The target was a phosphoglycerate/bisphosphoglycerate mutase from Acetobacter orientalis. The site combined an acidic loop near its C-terminus with neighbouring strands and helices.

Target sequence: MNSIKPTPPIRLVCFAAPLPPEVKQGCFPAAEARVSVKNIEEILDYTNHFYAAEHIILAPDVHIDPPPLSAALAPLTEPALHDRCHGLWHGQNLRSVPQEALARYVREEDFAPPEGETGHQFQARISTWLLQATLHGCTLVVARPPVVRALAVHALGGQSTLTHHLDSEPETATILTHHAGHWRVRQYGARV

The binder was a nanobody, numbered here sequentially rather than by an antibody scheme.

Starting sequence: QVQLVESGGGLVQAGGSLRLSCAASGFLFGLTAMGWYRQAPGKQRELVAAISTSGRTYYGDSVKGRFTISRGNAKNTVYLQMNSLSVEDTAVYYCARILGLYFAKVYAELGSYWGQGTQVTVSS

Predicted structure:
């Protein structure tokens, strides 16, 4: 008996949102702020060059305005895809936190800002979401740059330390495909 | 393993120009950000310029408008074009592979993979 039909590939086109203004000024991301994506139709045009976009998933700390022209592509907000939680460090200038703690934050995957997430916890949250998500066809994911990198780290079969080898560039697209039990990175960090 | 080899330094008159090159190997060059740093005698190493995988650039305030960073991914090479040089630009210049989430200022503290450096000396 051999009637197995191939499972259609799953495609994620992941767009990394712009940097928040405070991050450009040398601060940790502000709590409760949302970063605006103002070019969703250009991002969709880019996506459609590779795959027909069927769904948009949006991180809760990103805002799309104006919305997609097609009502069929109204974004669905996914709470699990928020940026790494920085706890009490949110909005603070990098120079206002202890330098030893900042060094640990950057180097150590088991360090967390007070009331924040470790690098391990952040990666695990994103990986768990991807493992539990019911995805089919092509989904455009719009999230902050660290989330897009964490999705790629999962697709590469890596642990959170792999982030030390990958740029996390805003306003870029990363394309992930899944077929026959395997994720692949088709494209990483391309300008749109 | 990771190797970064800087070249193109030398002696130049104030107001002159130099072009530095950095040949990279031992890592996935196209997937990482790269930077140029410098260290003058008795000073800490400071960011000069950085370039992302997609070609976005960042510059230290003292060199903005005078220096241009670029990358040739086909040759695994990062370049620094330095124009309008002054004596304050005298330093050893280092190429670095840059780590971290927030590209510009955090990378100055994290350049953990360095080349041997190339001396730039600007005479008045």
């Amino acid at each position: 008996m051999n009637s197995i039909k191939p499972t259609p590939p799953i495609r994620l086109v992941c767009f990394a949102a712009p940097l928040p203004p405070e991050v450009k000024q040398g601060c940790f991301p502000a709590a409760e702020a949302r970063v605006s994506v103002k070019n969703i139709e250009e991002i969709l045009d880019y996506t459609n060059h590779f795959y027909a976009a069927e769904h948009i998933i949006l991180a809760p700390d990103v805002h799309i305005d104006p919305p997609p022209l097609s009502a069929a592509l109204a974004p669905l907000t996914e709470p699990a895809l928020h940026d790494r939680c920085h706890g009490l460090w949110h909005g603070q200038n990098l120079r206002s936190v202890p330098q030893e703690a900042l060094a640990r934050y950057v180097r150590e995957e088991d360090f967390a800002p007070p009331e924040g997430e470790t690098g391990h916890q952040f990666q695990a949250r994103i990986s768990t979401w991807l493992l539990q998500a019911t995805l089919h066809g092509c989904t455009l994911v719009v999230a902050r740059p660290p989330v897009v990198r964490a999705l790629a780290v999962h697709a590469l079969g890596g642990q959170s330390t792999l982030t030390h080898h990958l740029d996390s560039e805003p306003e870029t697209a990363t394309i992930l495909t899944h077929h026959a039990g395997h994720w692949r990175v088709r494209q990483y960090g391309a300008r749109v | 393993q990771v190797q970064l080899v800087e070249s193109g330094g030398g002696l130049v008159q104030a107001g002159g120009s130099l072009r530095l090159s950095c040949a990279a190997s031992g890592f996935l060059f196209g997937l990482t950000a790269m930077g140029w740093y410098r260290q003058a005698p008795g000073k800490q190493r400071e960011l000069v310029a950085a370039i992302s995988t997609s070609g976005r650039t960042y510059y230290g305030d003292s060199v903005k408008g005078r220096f241009t960073i670029s990358r040739g991914n086909a040759k695994n090479t990062v370049y620094l074009q330095m124009n309008s040089l002054s004596v304050e630009d005298t330093a050893v210049y280092y190429c670095a592979r840059i780590l971290g989430l927030y590209f510009a200022k955090v990378y100055a503290e994290l350049g953990s993979y360095w080349g041997q450096g190339t001396q730039v000396t600007v005479s008045s």

Every structure and binding outcome below came from computation, not experiment. Each mutant was built on and compared with the working design, meaning the best one up to that point.

The first mutant combined Leu31Asp and Ala33Tyr in CDR1 with Arg56Trp in CDR2, and predicted affinity fell. Leu31 had rested against target Leu166, Ala33 had grazed target Asp167, and Arg56 had formed a salt bridge with target Glu169. The mutant could not be placed reliably on the target. Adding an acid and removing a base beside an acidic loop probably made a poor match, although the three effects could not be separated.

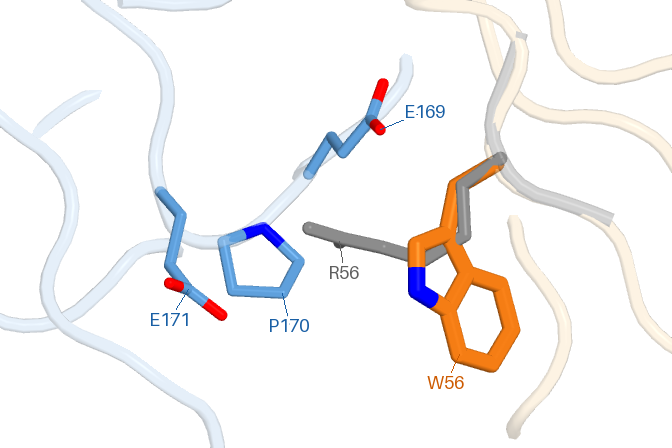
Arg56Trp is overlaid on the earlier pose near target Glu169, Pro170 and Glu171, with the old side chain gray, the new one orange and target residues blue. These views use one predicted model apiece and draw its polar contacts as dashes; only those that persist from model to model count as bonds in the text.

Ser54Phe in CDR2, together with Leu101Gly and Leu110Trp in CDR3, was predicted to be harmful. Ser54 had hydrogen-bonded to target Glu169, Leu101 had only skimmed target Ser168, and Leu110 had leaned on target Val106. No dependable complex emerged. Phenylalanine cannot replace a serine's side-chain hydrogen bond, and either new ring may have been too bulky.

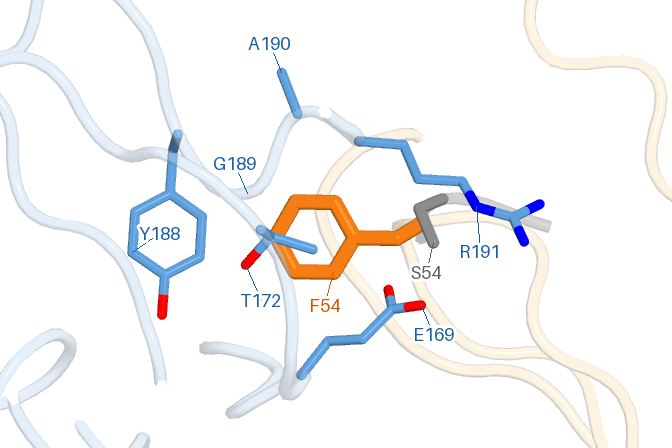
Ser54Phe is superimposed on the earlier pose beside target Glu169, Gly189 and Arg191.

Arg56Phe on its own lowered predicted affinity. Besides pairing with target Glu169, the arginine had hydrogen-bonded to the backbone of target Pro170, and without it the binding mode became uncertain. Both aromatic replacements at this position fit the idea that these polar contacts were worth having, despite the nearby positive charge of target Arg191.

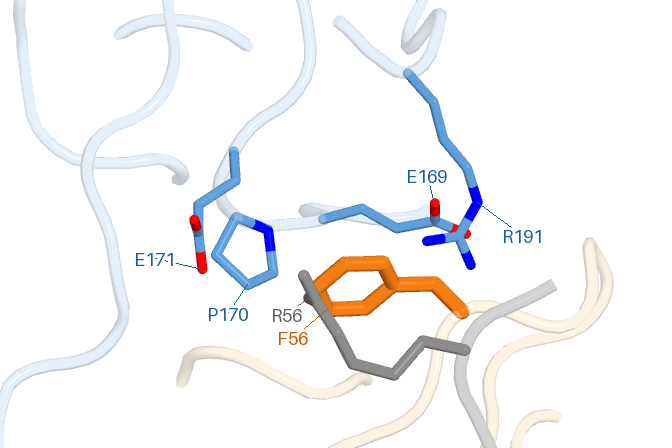
Arg56Phe is shown with target Glu169, Pro170, Glu171 and Arg191.

With Thr53Ser in CDR2, predicted affinity rose. Serine kept the backbone hydrogen bond and packing with target Asp167, but its side-chain hydrogen bond went to Asp167, where threonine's had gone to target Glu169. Binder Thr32 also settled against target His165. Removing threonine's methyl branch may have let the loops fit more comfortably. This mutant became the working design.

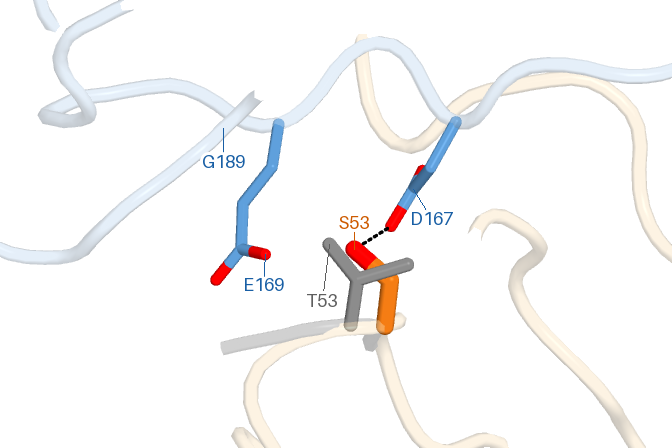
Thr53Ser appears beside target Asp167, Glu169 and Gly189.

Leu101Phe in CDR3 was predicted to be harmless but no real help. Leucine had made only glancing contact with target Asp167, while phenylalanine formed a backbone hydrogen bond to it. The ring found no packing partner, which may be why the extra bulk earned nothing. Leu101 stayed.

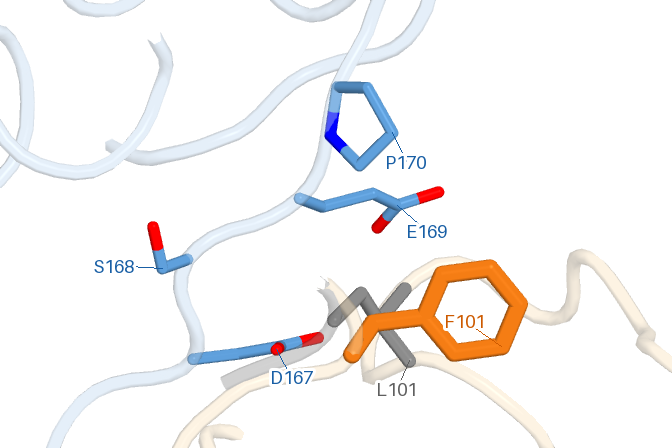
Leu101Phe is shown along the target loop from Asp167 to Pro170.

Tyr102Met, next along CDR3, left predicted affinity about level. Tyrosine had lain against target Leu19, Val23 and Pro29 and hydrogen-bonded to target Asp83, whereas methionine kept only Val23. Elsewhere, binder Phe103 gained contact with target Leu94, and binder Ser54 lost a backbone hydrogen bond to target Arg191. The tyrosine's contacts were apparently dispensable or compensated for, and the mutation was not kept.

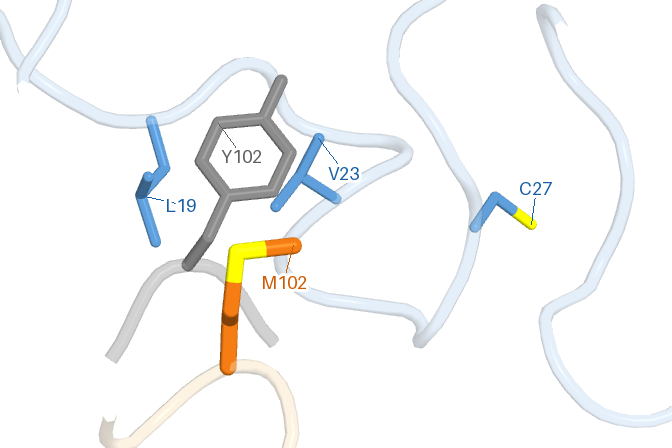
Tyr102Met is drawn near target Leu19, Val23 and Cys27, with the old binder overlaid on the new pose.

Ala33Ile in CDR1 was expected to hurt. Alanine had made only light contact with target Asp167, yet the isoleucine mutant had no convincing bound arrangement. A plausible reading, consistent with the earlier mutant containing Ala33Tyr, was that a large side chain had no room beside that aspartate.

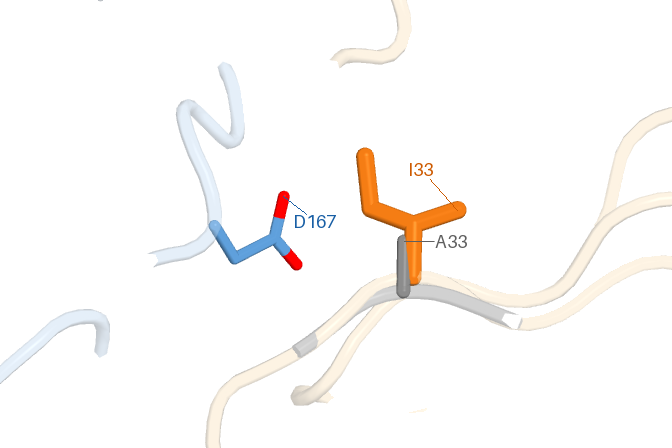
Ala33Ile is shown next to target Asp167.

Predicted affinity hardly moved with Lys105Leu in CDR3. Lysine had brushed target Lys24, Gln25 and Gly26, whereas leucine nestled against target Leu19, and binder Gly111 gained a backbone hydrogen bond to target Arg107. The leucine pairing made chemical sense, but the contacts did not explain why it brought no benefit. The working design kept Lys105.

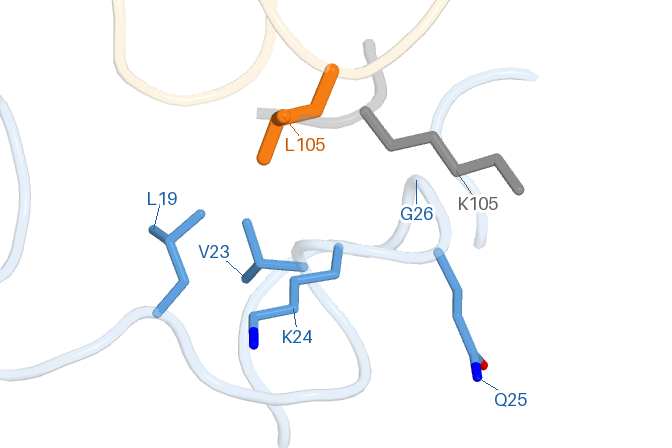
Lys105Leu appears with target Leu19 and the stretch from Val23 to Gly26.

The CDR3 combination of Arg97Leu, Gly100Ile and Phe103Tyr made predicted affinity fall sharply. Arg97 had hydrogen-bonded to target His165 and the backbone of target His164. Gly100 had lain at the edge of target Asp167 and Ser168, and Phe103 had sat against target Tyr105. The mutant gave no trustworthy complex. Lost hydrogen bonds, crowding where the glycine had been, or the added hydroxyl could each have contributed.

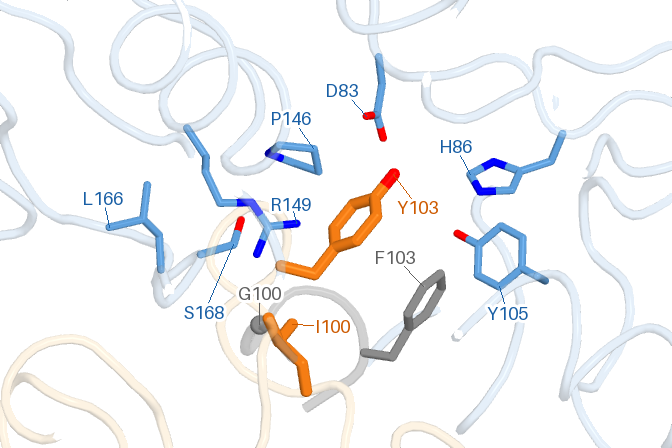
Phe103Tyr and Gly100Ile are overlaid on the earlier pose among target Asp83, Tyr105, Arg149, Leu166 and Ser168.

Arg97His alone was predicted to be roughly neutral. The hydrogen bonds to target His164 and His165 gave way to faint contact, and binder Leu110 came off target Val106. Those bonds therefore seemed nonessential, so their loss alone was unlikely to explain the preceding result. Arg97 was retained.

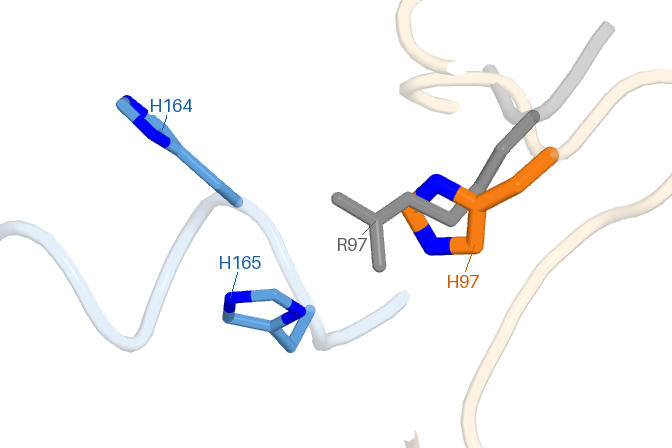
Arg97His is shown beside target His164 and His165.

Ser53Asn in CDR2, with Tyr102His and Ser112Asp in CDR3, was predicted to be helpful. Asn53 kept the backbone hydrogen bond and packing with target Asp167, but traded the side-chain bond there for one to the backbone of target Gly189, plausibly through its longer reach. Of the tyrosine's partners, His102 retained only target Leu19, and position 112 made no lasting target contact before or after. Binder Phe103 gained packing with target Leu94, while binder Leu110 lost it with target Val106. No single mutation could be credited, and all three entered the working design.

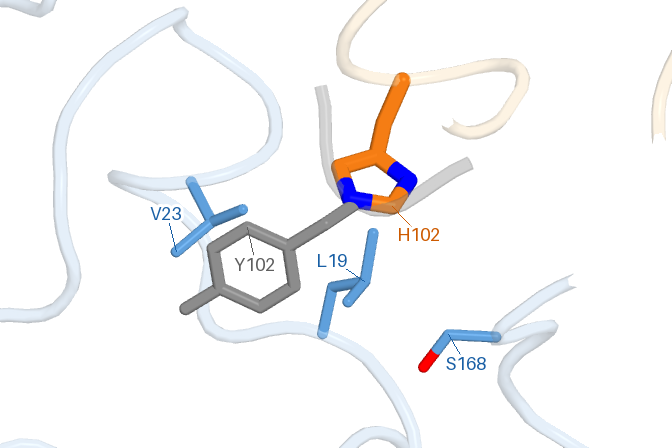
Tyr102His is drawn with target Leu19, Val23 and Ser168, with the old binder superimposed on the new pose.

Ala108Pro in CDR3 raised predicted affinity by a large margin. The contacts did not explain this, since alanine and proline both merely grazed target Arg95. Binder Arg97 even lost its hydrogen bond to the backbone of target His164, and binder Val106 slipped off target Leu94. Proline restricts backbone motion, so it may have held CDR3 in a shape suited to the site. It was carried forward.

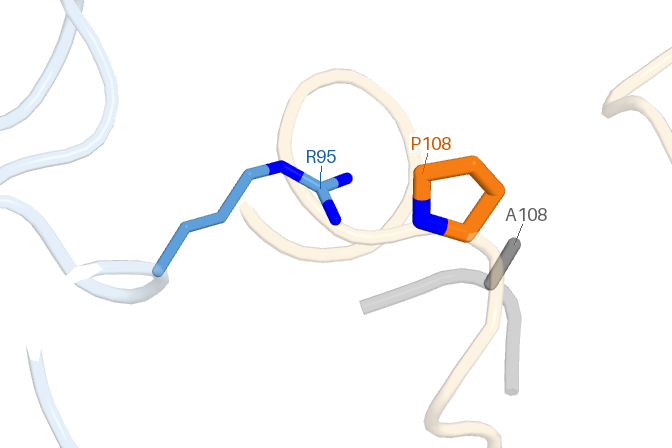
Ala108Pro is shown near target Arg95.

Gly26Arg and Thr32Ser in CDR1, combined with Gly100Tyr in CDR3, were expected to hurt badly. Arg26 lost the glycine's light touch on target His165, Ser32 swapped packing against that histidine for a hydrogen bond to its backbone, and Tyr100 scarcely reached target Arg149. Binder Arg97 and Leu99 gained contacts with target His164, but binder Val106 left target Gly26, and binder Glu109 lost its salt bridge to target Arg95. Both mutants replacing Gly100 fared very poorly, suggesting that CDR3 needed glycine's small size or flexibility there, although neither isolated it.

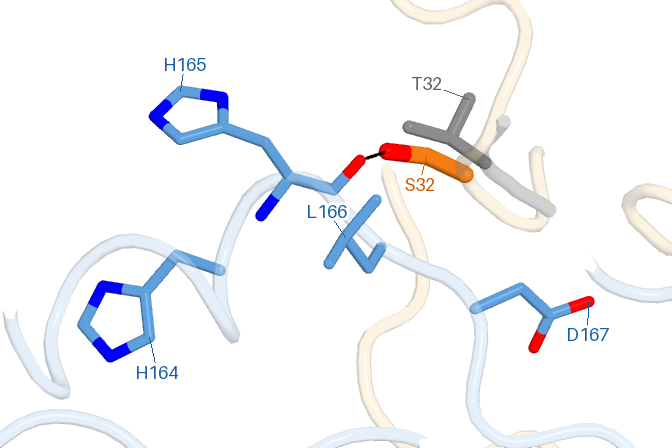
Thr32Ser appears alongside target His164, His165, Leu166 and Asp167.

Predicted affinity fell with Ser54Gly in CDR2. Glycine kept the backbone hydrogen bond to target Glu169 but lost the side-chain one, along with serine's contacts with target Arg191. New contacts from binder Asn53 to the backbone of target Tyr188, and from binder His102 to target Val23, did not compensate. Taken with the mutant containing Ser54Phe, this suggested that a small hydroxyl side chain suited the spot, and serine stayed.

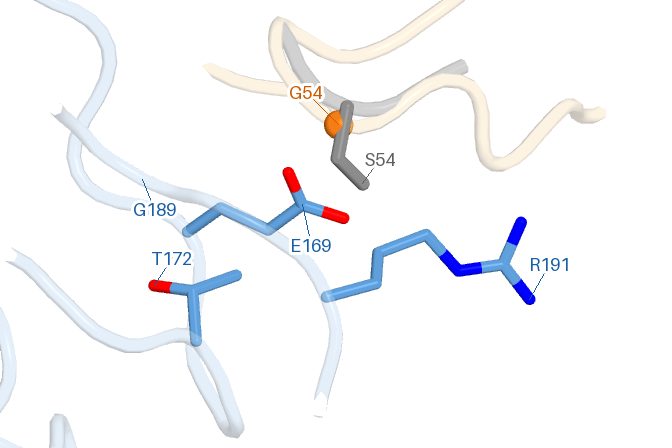
Ser54Gly is shown with target Glu169, Thr172, Gly189 and Arg191.

Tyr107Asn in CDR3 was predicted to be harmful and was not kept. The ring had covered Leu94, Arg95 and Leu102 on the target's helices, whereas asparagine only skimmed target Gln99. The salt bridge from binder Glu109 to target Arg95 also disappeared, although binder His102 picked up target Val23. A short polar side chain probably could not cover the leucines and the arginine's aliphatic stem.

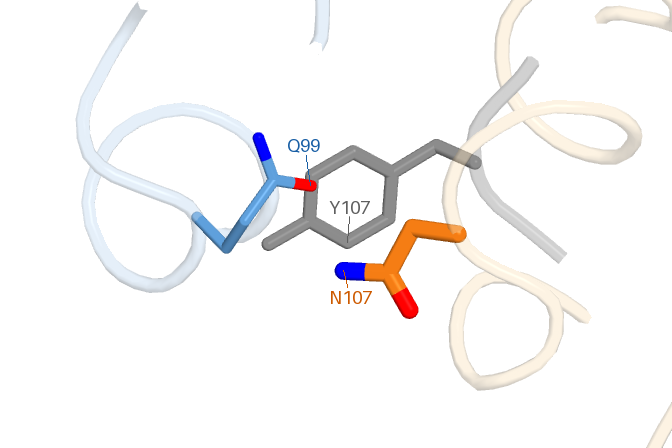
Tyr107Asn is drawn near target Gln99, with the old binder overlaid on the new pose.

The best design overall was the Ala108Pro mutant, which differed from the start by Thr53Asn, Tyr102His, Ala108Pro and Ser112Asp. Its predicted affinity was far higher than the starting design's, and its interface was modelled with confidence.

Final sequence: QVQLVESGGGLVQAGGSLRLSCAASGFLFGLTAMGWYRQAPGKQRELVAAISNSGRTYYGDSVKGRFTISRGNAKNTVYLQMNSLSVEDTAVYYCARILGLHFAKVYPELGDYWGQGTQVTVSS

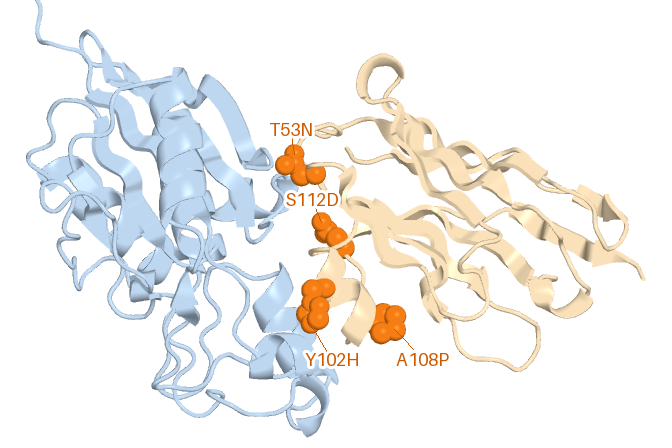
The whole final complex is shown with the target pale blue, the binder pale orange and the side chains that differ from the start as orange spheres.

Against this target, the predictions favored a polar CDR2 facing the acidic loop. That meant hydroxyls at Ser52 and Ser54 and a positive Arg56 around target Glu169, with serine or asparagine at position 53 beside target Asp167. In CDR1, Leu31 and Thr32 supplied packing against target Leu166 and His165, respectively, although neither was tested alone.

On the target's helices, the predictions favored a largely hydrophobic CDR3, with a broad ring at Tyr107 and proline at position 108. Binder Leu99, Phe103 and Leu110 added packing, and Glu109 paired with target Arg95. Binder positions 97, 101, 102 and 105 tolerated the single mutations tried. The predictions argued against bulk at binder position 33, an aromatic at 56, losing the hydroxyl at 54 and a small polar residue at 107, and, less certainly, against replacing Gly100.